# Substitutions in a nanobody modelled against a cyanobacterial phospholipase/carboxylesterase/thioesterase domain

The starting design was a 125-residue nanobody (VHH) that sat mainly against loops of its target, a phospholipase/carboxylesterase/thioesterase domain-containing protein from Cyanophyceae. All structures and outcomes were computational predictions, and none was confirmed by experiment.

Target sequence: MLVALHGWGANANDVAALAPLLNLPDWHMEFPQAPMAYPYSNEGRMWYDLESSDYPGLQASRDQLQNWLLATTERSGIPLDRTILCGFSQGGAMALDVGLALPLAGVASLSGYFHTLPQVSSLKQGPQVLVTHGRQDLVVPIQAAWQVRDDLQARDATVTYLELDGGHEIQMSQISALRTFSLACISASCPK

Starting nanobody: EVQLVESGGGVVQPGGSLRLSCAASGFTKRAVMSYWYRQAAGIERELIASISFDGFTTYVDSVKGRFTISRDNSENTMYLQMNSLRAEDTGLYYCAKLVLEWDLELWIPKPQYYWGQGTLVTVSS

In silico complex, binder last:
Amino acid sequence: MLVALHGWGANANDVAALAPLLNLPDWHMEFPQAPMAYPYSNEGRMWYDLESSDYPGLQASRDQLQNWLLATTERSGIPLDRTILCGFSQGGAMALDVGLALPLAGVASLSGYFHTLPQVSSLKQGPQVLVTHGRQDLVVPIQAAWQVRDDLQARDATVTYLELDGGHEIQMSQISALRTFSLACISASCPK
Amino acid sequence: EVQLVESGGGVVQPGGSLRLSCAASGFTKRAVMSYWYRQAAGIERELIASISFDGFTTYVDSVKGRFTISRDNSENTMYLQMNSLRAEDTGLYYCAKLVLEWDLELWIPKPQYYWGQGTLVTVSS
Repeated sequence: MLVALHGWGANANDVAALAPLLNLPDWHMEFPQAPMAYPYSNEGRMWYDLESSDYPGLQASRDQLQNWLLATTERSGIPLDRTILCGFSQGGAMALDVGLALPLAGVASLSGYFHTLPQVSSLKQGPQVLVTHGRQDLVVPIQAAWQVRDDLQARDATVTYLELDGGHEIQMSQISALRTFSLACISASCPK
Repeated sequence: EVQLVESGGGVVQPGGSLRLSCAASGFTKRAVMSYWYRQAAGIERELIASISFDGFTTYVDSVKGRFTISRDNSENTMYLQMNSLRAEDTGLYYCAKLVLEWDLELWIPKPQYYWGQGTLVTVSS
């Protein structure tokens, strides 16, 4: 199963439009809607408010996303250890925040960042992680991706890192990398 | 230094038009949101228009269909085109930008607002 999280001011339909490009026709895919209304569009959603330094709504979104993931595995019959959680921008930060604490097959951050450093000292038994980011990203600087990569590696996580020329966007090569990563994670999810 | 400078304010008759400009300088990061606010005498400052980095626009109902927010991607200049001006549009007009600044040790985002000094618009017969 693949679960994809949208960014700040986007919606579930925006990330769902990428699903055909993944070329995973036999996969169960879910595109959860962020719980908060985005104040600047009728269709826009957000996981938490970026306009305040205390991130209003972040804790509620963590709890709701975790509960939604658990409920979705029960409804689908697909366990967490066969589930990839990915996200773009704010959705990438949510995927890291919530996903690293769960027995997922993989977590993918596309132009994402940390909300806080992980509270665990070891991610050796944690999900595999993909970190991908554009060098010319003027919204989320490349150094945020380096921080995510380096901190996860220091905690013994298995990290695949893809850096490329581009801005705050998703390119076809990153979609291809997400596909390859997702397939590798499910192949590796046999009992260890 | 980061600066926002508004221009294009002035005196105009009801039904007239004005174009406000907001020139940005010293920014090293792209704003996630850009705003126009107005403040009438004795009233709190109100948000009247916004544009996201993706180009999504919003307007308060009192200006919708009369005002248009836009920007020039190559020059860091934002605009407010104001048509069919009314006496109640009189006030001090501010531009603002929201930028995600980053803690250099933890690399977590911190919202930072930047404000202009305002440009006066007077609508009078």

Residues were numbered sequentially along each chain, without an antibody numbering scheme. In CDR1, R30 formed a backbone hydrogen bond with target L138, while V32, M33 and Y35 together covered target W8 and Y40. CDR2 also touched Y40 and placed F53 against target V139 and H168. In CDR3, W102 and W107 lay around target P141, and I108, P109 and P111 extended from target H115 to the loop carrying target E51. Binder Y35 and Y113 both hydrogen-bonded to that glutamate.

Each step modified the incumbent, meaning the best design up to that point.

## Step 1: F53Y

Binder F53, which rested against target V139 and H168, was changed to tyrosine. The substitution was predicted to be tolerated, without clear gain, and the starting design remained the incumbent. The variant could not be placed reliably, so the role of the added hydroxyl was unresolved.

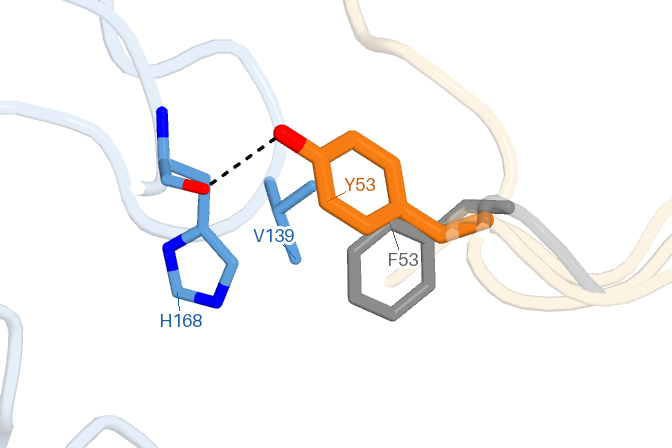
F53Y near target V139 and H168, with the old side chain in gray, the new one in orange and target residues in blue. Throughout, dashed lines are the polar contacts of just the one model drawn; the text counts only contacts that most of the models share.

## Step 2: L100M

Methionine replaced CDR3 residue L100, which only grazed target L50 and V139. The modelled interaction got weaker, and leucine was kept. No dependable pose emerged, although a more flexible, unbranched side chain may have supported the loop less well.

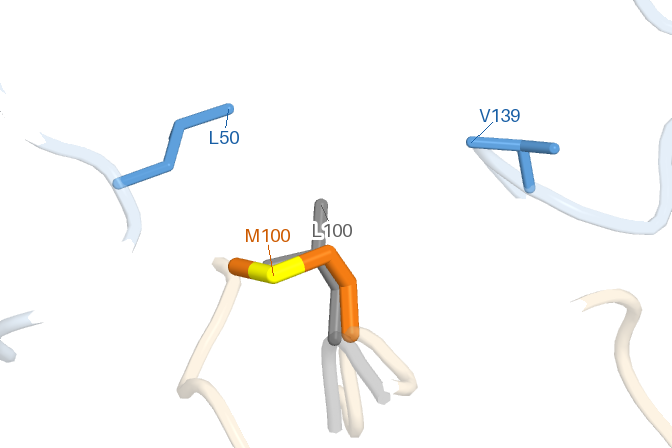
L100M beside target L50 and V139.

## Step 3: F56R

F56 in CDR2, which had no consistent target contact, was changed to arginine. The variant was a better predicted binder and became the incumbent. R56 formed a salt bridge with target D14. Either this charge pairing or the removal of a hydrophobic ring with no partner on the target could have accounted for the gain.

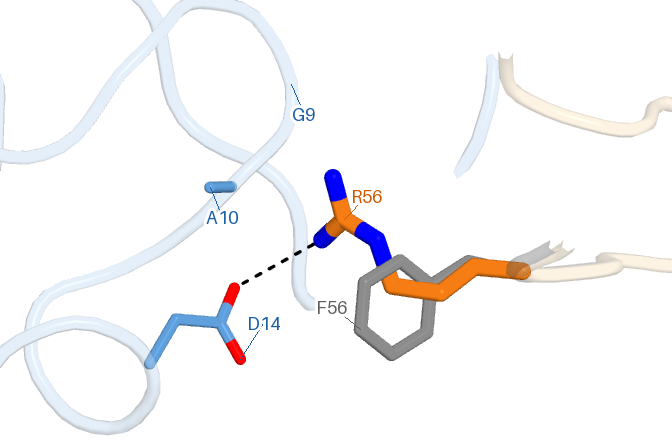
F56R near target G9, A10 and D14, with the old binder superimposed on the new pose.

## Step 4: P111Q

Glutamine was substituted for CDR3 residue P111, which lay along target L50, E51, S52 and S53. This was predicted to be damaging and was not retained. The new contacts were uncertain, but proline restricts the backbone and may have held CDR3 in a shape matching this target loop.

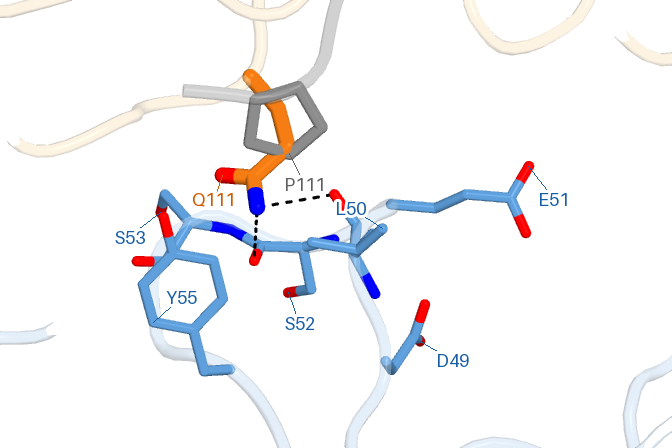
P111Q with target L50, E51, S52, S53 and Y55.

## Step 5: M33F

CDR1 residue M33, in contact with target W8, was changed to phenylalanine. The result was a poorer predicted binder, so methionine stayed. F33 met target G9 and Y38 instead of W8. Binder Y35 gained a hydrogen bond to target Y38, and binder I108 and P109 reached target Y55 and L50, respectively. However, binder W102 lost target A144 and binder P111 lost target S53. The rigid ring probably fitted less well beside W8 and shifted the wider interface.

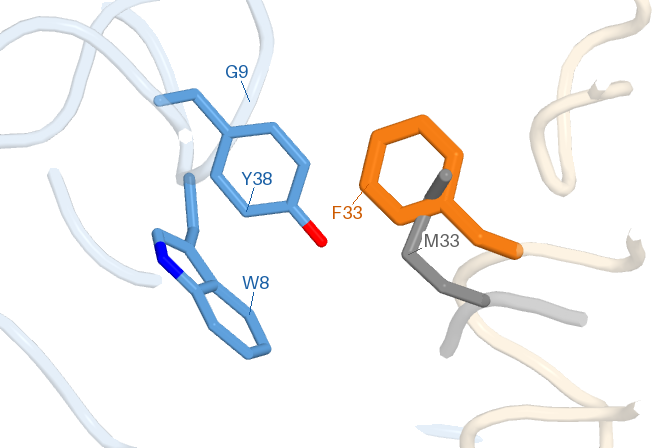
M33F among target W8, G9 and Y38.

## Step 6: R56G

Binder R56, the salt-bridge partner of target D14, was reduced to glycine. The modelled interaction was essentially unchanged, and the incumbent kept arginine. G56 had no lasting target contact, while binder P109 gained one with target Y55. Because the salt bridge was dispensable, the benefit in step 3 may have come largely from removing phenylalanine.

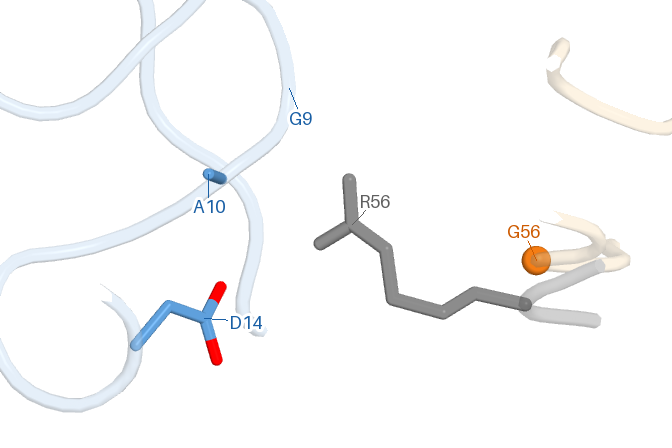
R56G near target G9, A10 and D14.

## Step 7: R30I

Isoleucine replaced CDR1 residue R30, which touched target L138 and V139 and shared a backbone hydrogen bond with L138. Predicted binding stayed about level, and the substitution was not adopted. I30 retained only the packing against L138. This suggested that a nonpolar surface sufficed here and that the positive charge contributed little.

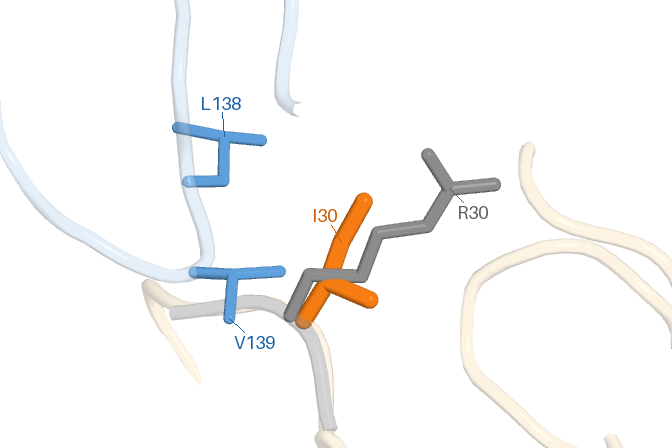
R30I beside target L138 and V139.

## Step 8: L98I

L98, near the base of CDR3 and in marginal contact with target W8, was changed to its isomer isoleucine. The modelled interaction got much weaker, leaving the incumbent in place. There was no trustworthy pose, and the light original contact did not explain so large a loss. Branching closer to the backbone may have crowded the foot of the loop.

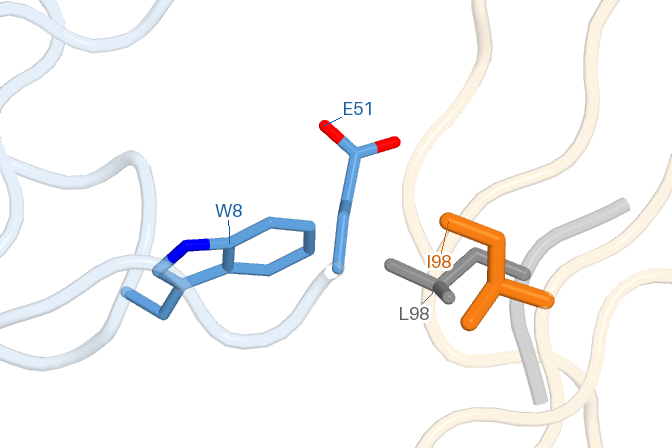
L98I with target W8 and E51.

## Step 9: R56V, L106A and P111K

Three binder residues were changed together: R56, paired with target D14, to valine; L106, brushing target L117 and Q147, to alanine; and P111, against target L50 through S53, to lysine. The combination was predicted to be severely damaging and was discarded. Its binding geometry was uncertain. Loss of the proline was a plausible contributor given step 4, but the individual effects could not be separated.

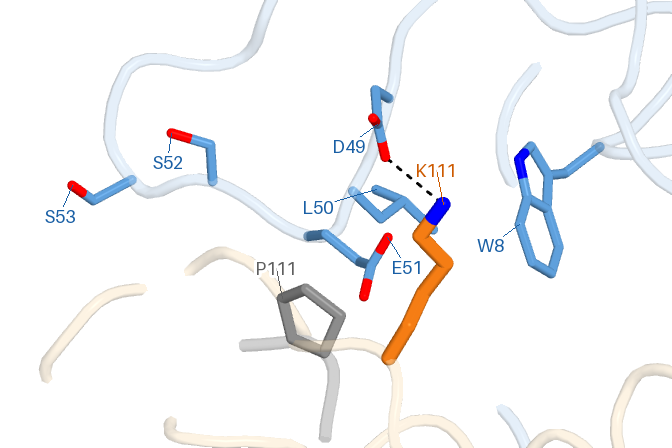
P111K with target W8 and the segment from D49 to S53.

## Step 10: F53Y

Tyrosine was again substituted for binder F53, which still contacted target V139 and H168, now in a design carrying R56. This time it was predicted to be advantageous and was carried forward. Y53 kept both partners and made no new hydrogen bond to the target, so the contacts did not explain the gain. The contrast with step 1 suggested a dependence on nearby binder position 56, or variability in the prediction.

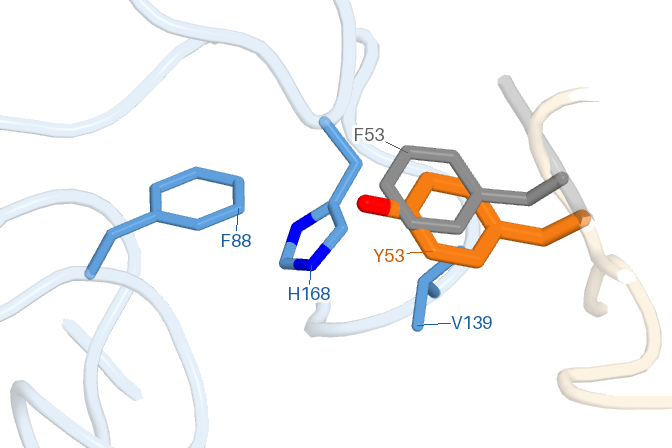
F53Y with target F88, V139 and H168.

## Step 11: Y113K

The binder's Y113, a CDR3 residue that leaned on target E51 and hydrogen-bonded to it, was changed to lysine. The modelled interaction got stronger, making this variant the incumbent. K113 formed a salt bridge with E51, although a hydrogen bond between binder Y35 and target Y40 disappeared. A positive amine probably complemented the carboxylate better than the neutral hydroxyl had.

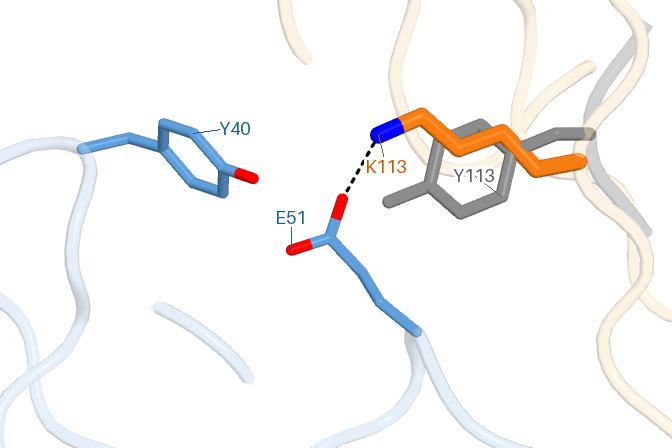
Binder Y113K near target Y40 and E51.

## Step 12: P111Y

Binder P111, now contacting target L50, S52, S53 and Y55, was exchanged for tyrosine. A far poorer predicted binder resulted, and proline was retained. The model gave no reliable arrangement of the complex. As with glutamine, the backbone restraint was lost, and the large ring may also have been difficult to accommodate.

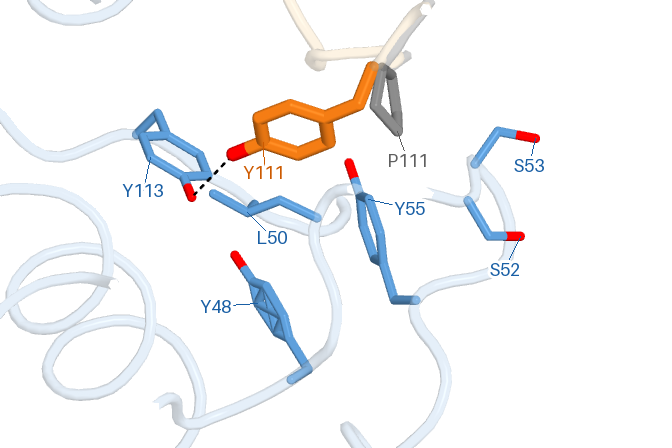
P111Y among target L50, S52, S53 and Y55.

## Step 13: K29Y, V32L and T58H

This step combined K29Y and V32L in CDR1 with T58H in CDR2. Beforehand, K29 had scarcely reached target L138, V32 had touched target W8, and T58 had lain against target Y40 and S41. The set was predicted to be strongly advantageous, and all three substitutions entered the incumbent.

Y29 settled against target P141, and L32 maintained the W8 contact. H58 no longer touched S41 but stayed against Y40 and hydrogen-bonded to its backbone. Binder W102 also gained a hydrogen bond to the backbone of target V139. Better-fitting side chains and added backbone bonds probably improved complementarity, but no single substitution could be credited.

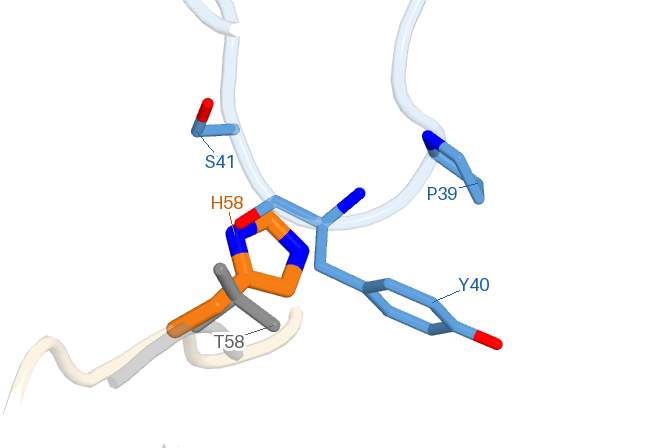
T58H beside target P39, Y40 and S41.

## Step 14: L100P

Proline replaced binder L100, which was still only lightly touching target L50 and V139. The modelled interaction became far weaker, and the variant was set aside. P100 grazed V139 alone, binder W102 lost its hydrogen bond to the V139 backbone, and binder P111 lost target Y55. Together with step 2, this suggested that leucine mattered mainly for shaping CDR3 and positioning other residues.

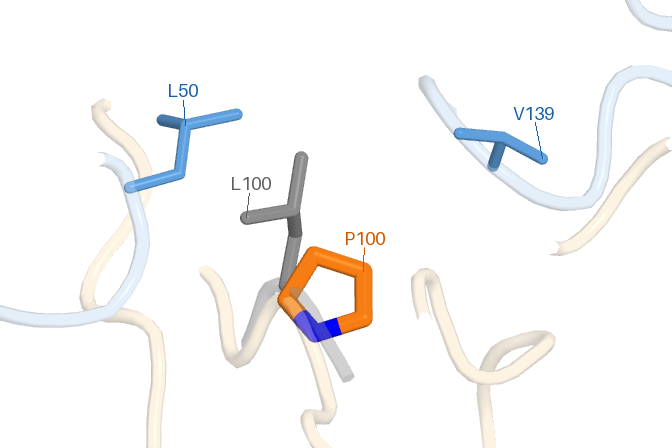
L100P beside target L50 and V139.

## Step 15: I108L

CDR3 residue I108, which sat against target H115 and L117, was changed to leucine. The exchange was predicted to be roughly neutral, so isoleucine remained. L108 contacted target F114, T116 and L117, while binder P109 picked up H115. This stretch of the target apparently accepted either aliphatic shape through a redistribution of contacts.

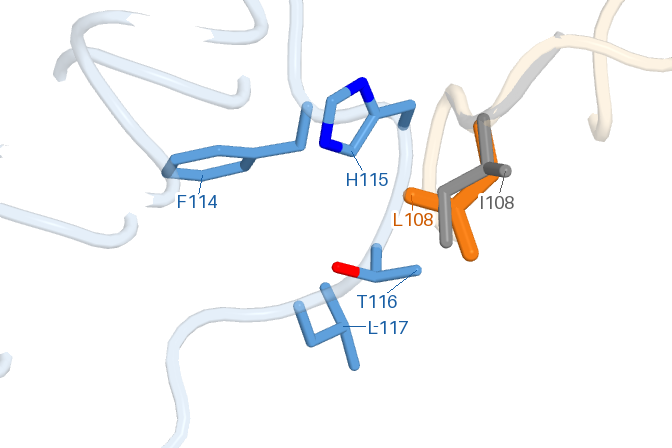
I108L along target F114, H115, T116 and L117.

## Step 16: P111Y

Tyrosine was retested at binder P111, which touched target L50 and Y55 in the current incumbent. It was again predicted to be highly damaging and was rejected. Y111 retained L50 but lost Y55, consistent with a site that favored the compact, constrained proline ring over a larger side chain.

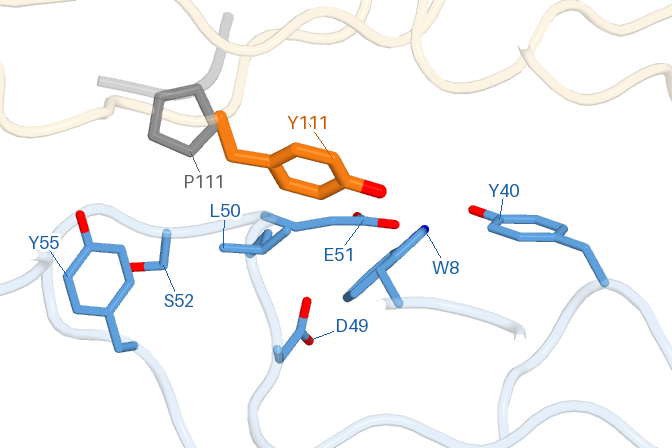
P111Y with target L50, E51, S52 and Y55.

## The design carrying K29Y, V32L, F53Y, F56R, T58H and Y113K

The incumbent from step 13 ranked highest overall. It was a far better predicted binder than the starting design, and its interface was modelled with confidence.

Final nanobody: EVQLVESGGGVVQPGGSLRLSCAASGFTYRALMSYWYRQAAGIERELIASISYDGRTHYVDSVKGRFTISRDNSENTMYLQMNSLRAEDTGLYYCAKLVLEWDLELWIPKPQKYWGQGTLVTVSS

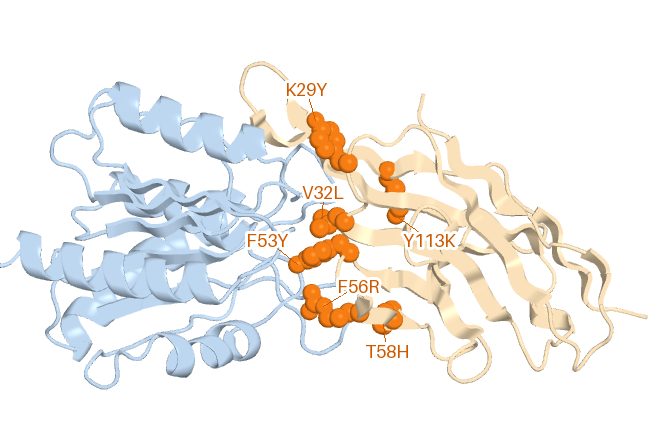
The whole final complex, with the target in pale blue, the binder in pale orange and side chains differing from the start as orange spheres.

## What the predictions favored

The predictions favored aromatic and aliphatic side chains over two target patches. Around target W8 and Y40, these were binder L32, M33, Y35, framework L47, H58 and L98, with H58 adding a hydrogen bond to the target backbone. Along target L138 to Q147, they were binder Y29, Y53, W102 and W107, supported by hydrogen bonds from binder R30 and W102 to the target backbone. The tryptophans were never varied, so their importance was inferred from contacts alone.

Positive charge was favored at binder position 113, opposite target E51. It appeared optional at binder position 56, where glycine matched arginine and the D14 salt bridge was absent from the final contacts. Binder position 30 also accepted isoleucine, and position 108 accepted leucine.

The changes to avoid were phenylalanine at binder positions 33 and 56, and substitutions likely to reshape CDR3. Every variant that replaced binder L98, L100 or P111 was a poorer predicted binder, even where the exchange was conservative or the original contact slight. The predictions therefore favored keeping both leucines and the proline, with well-fitted rings on the hydrophobic patches and a lysine facing target E51.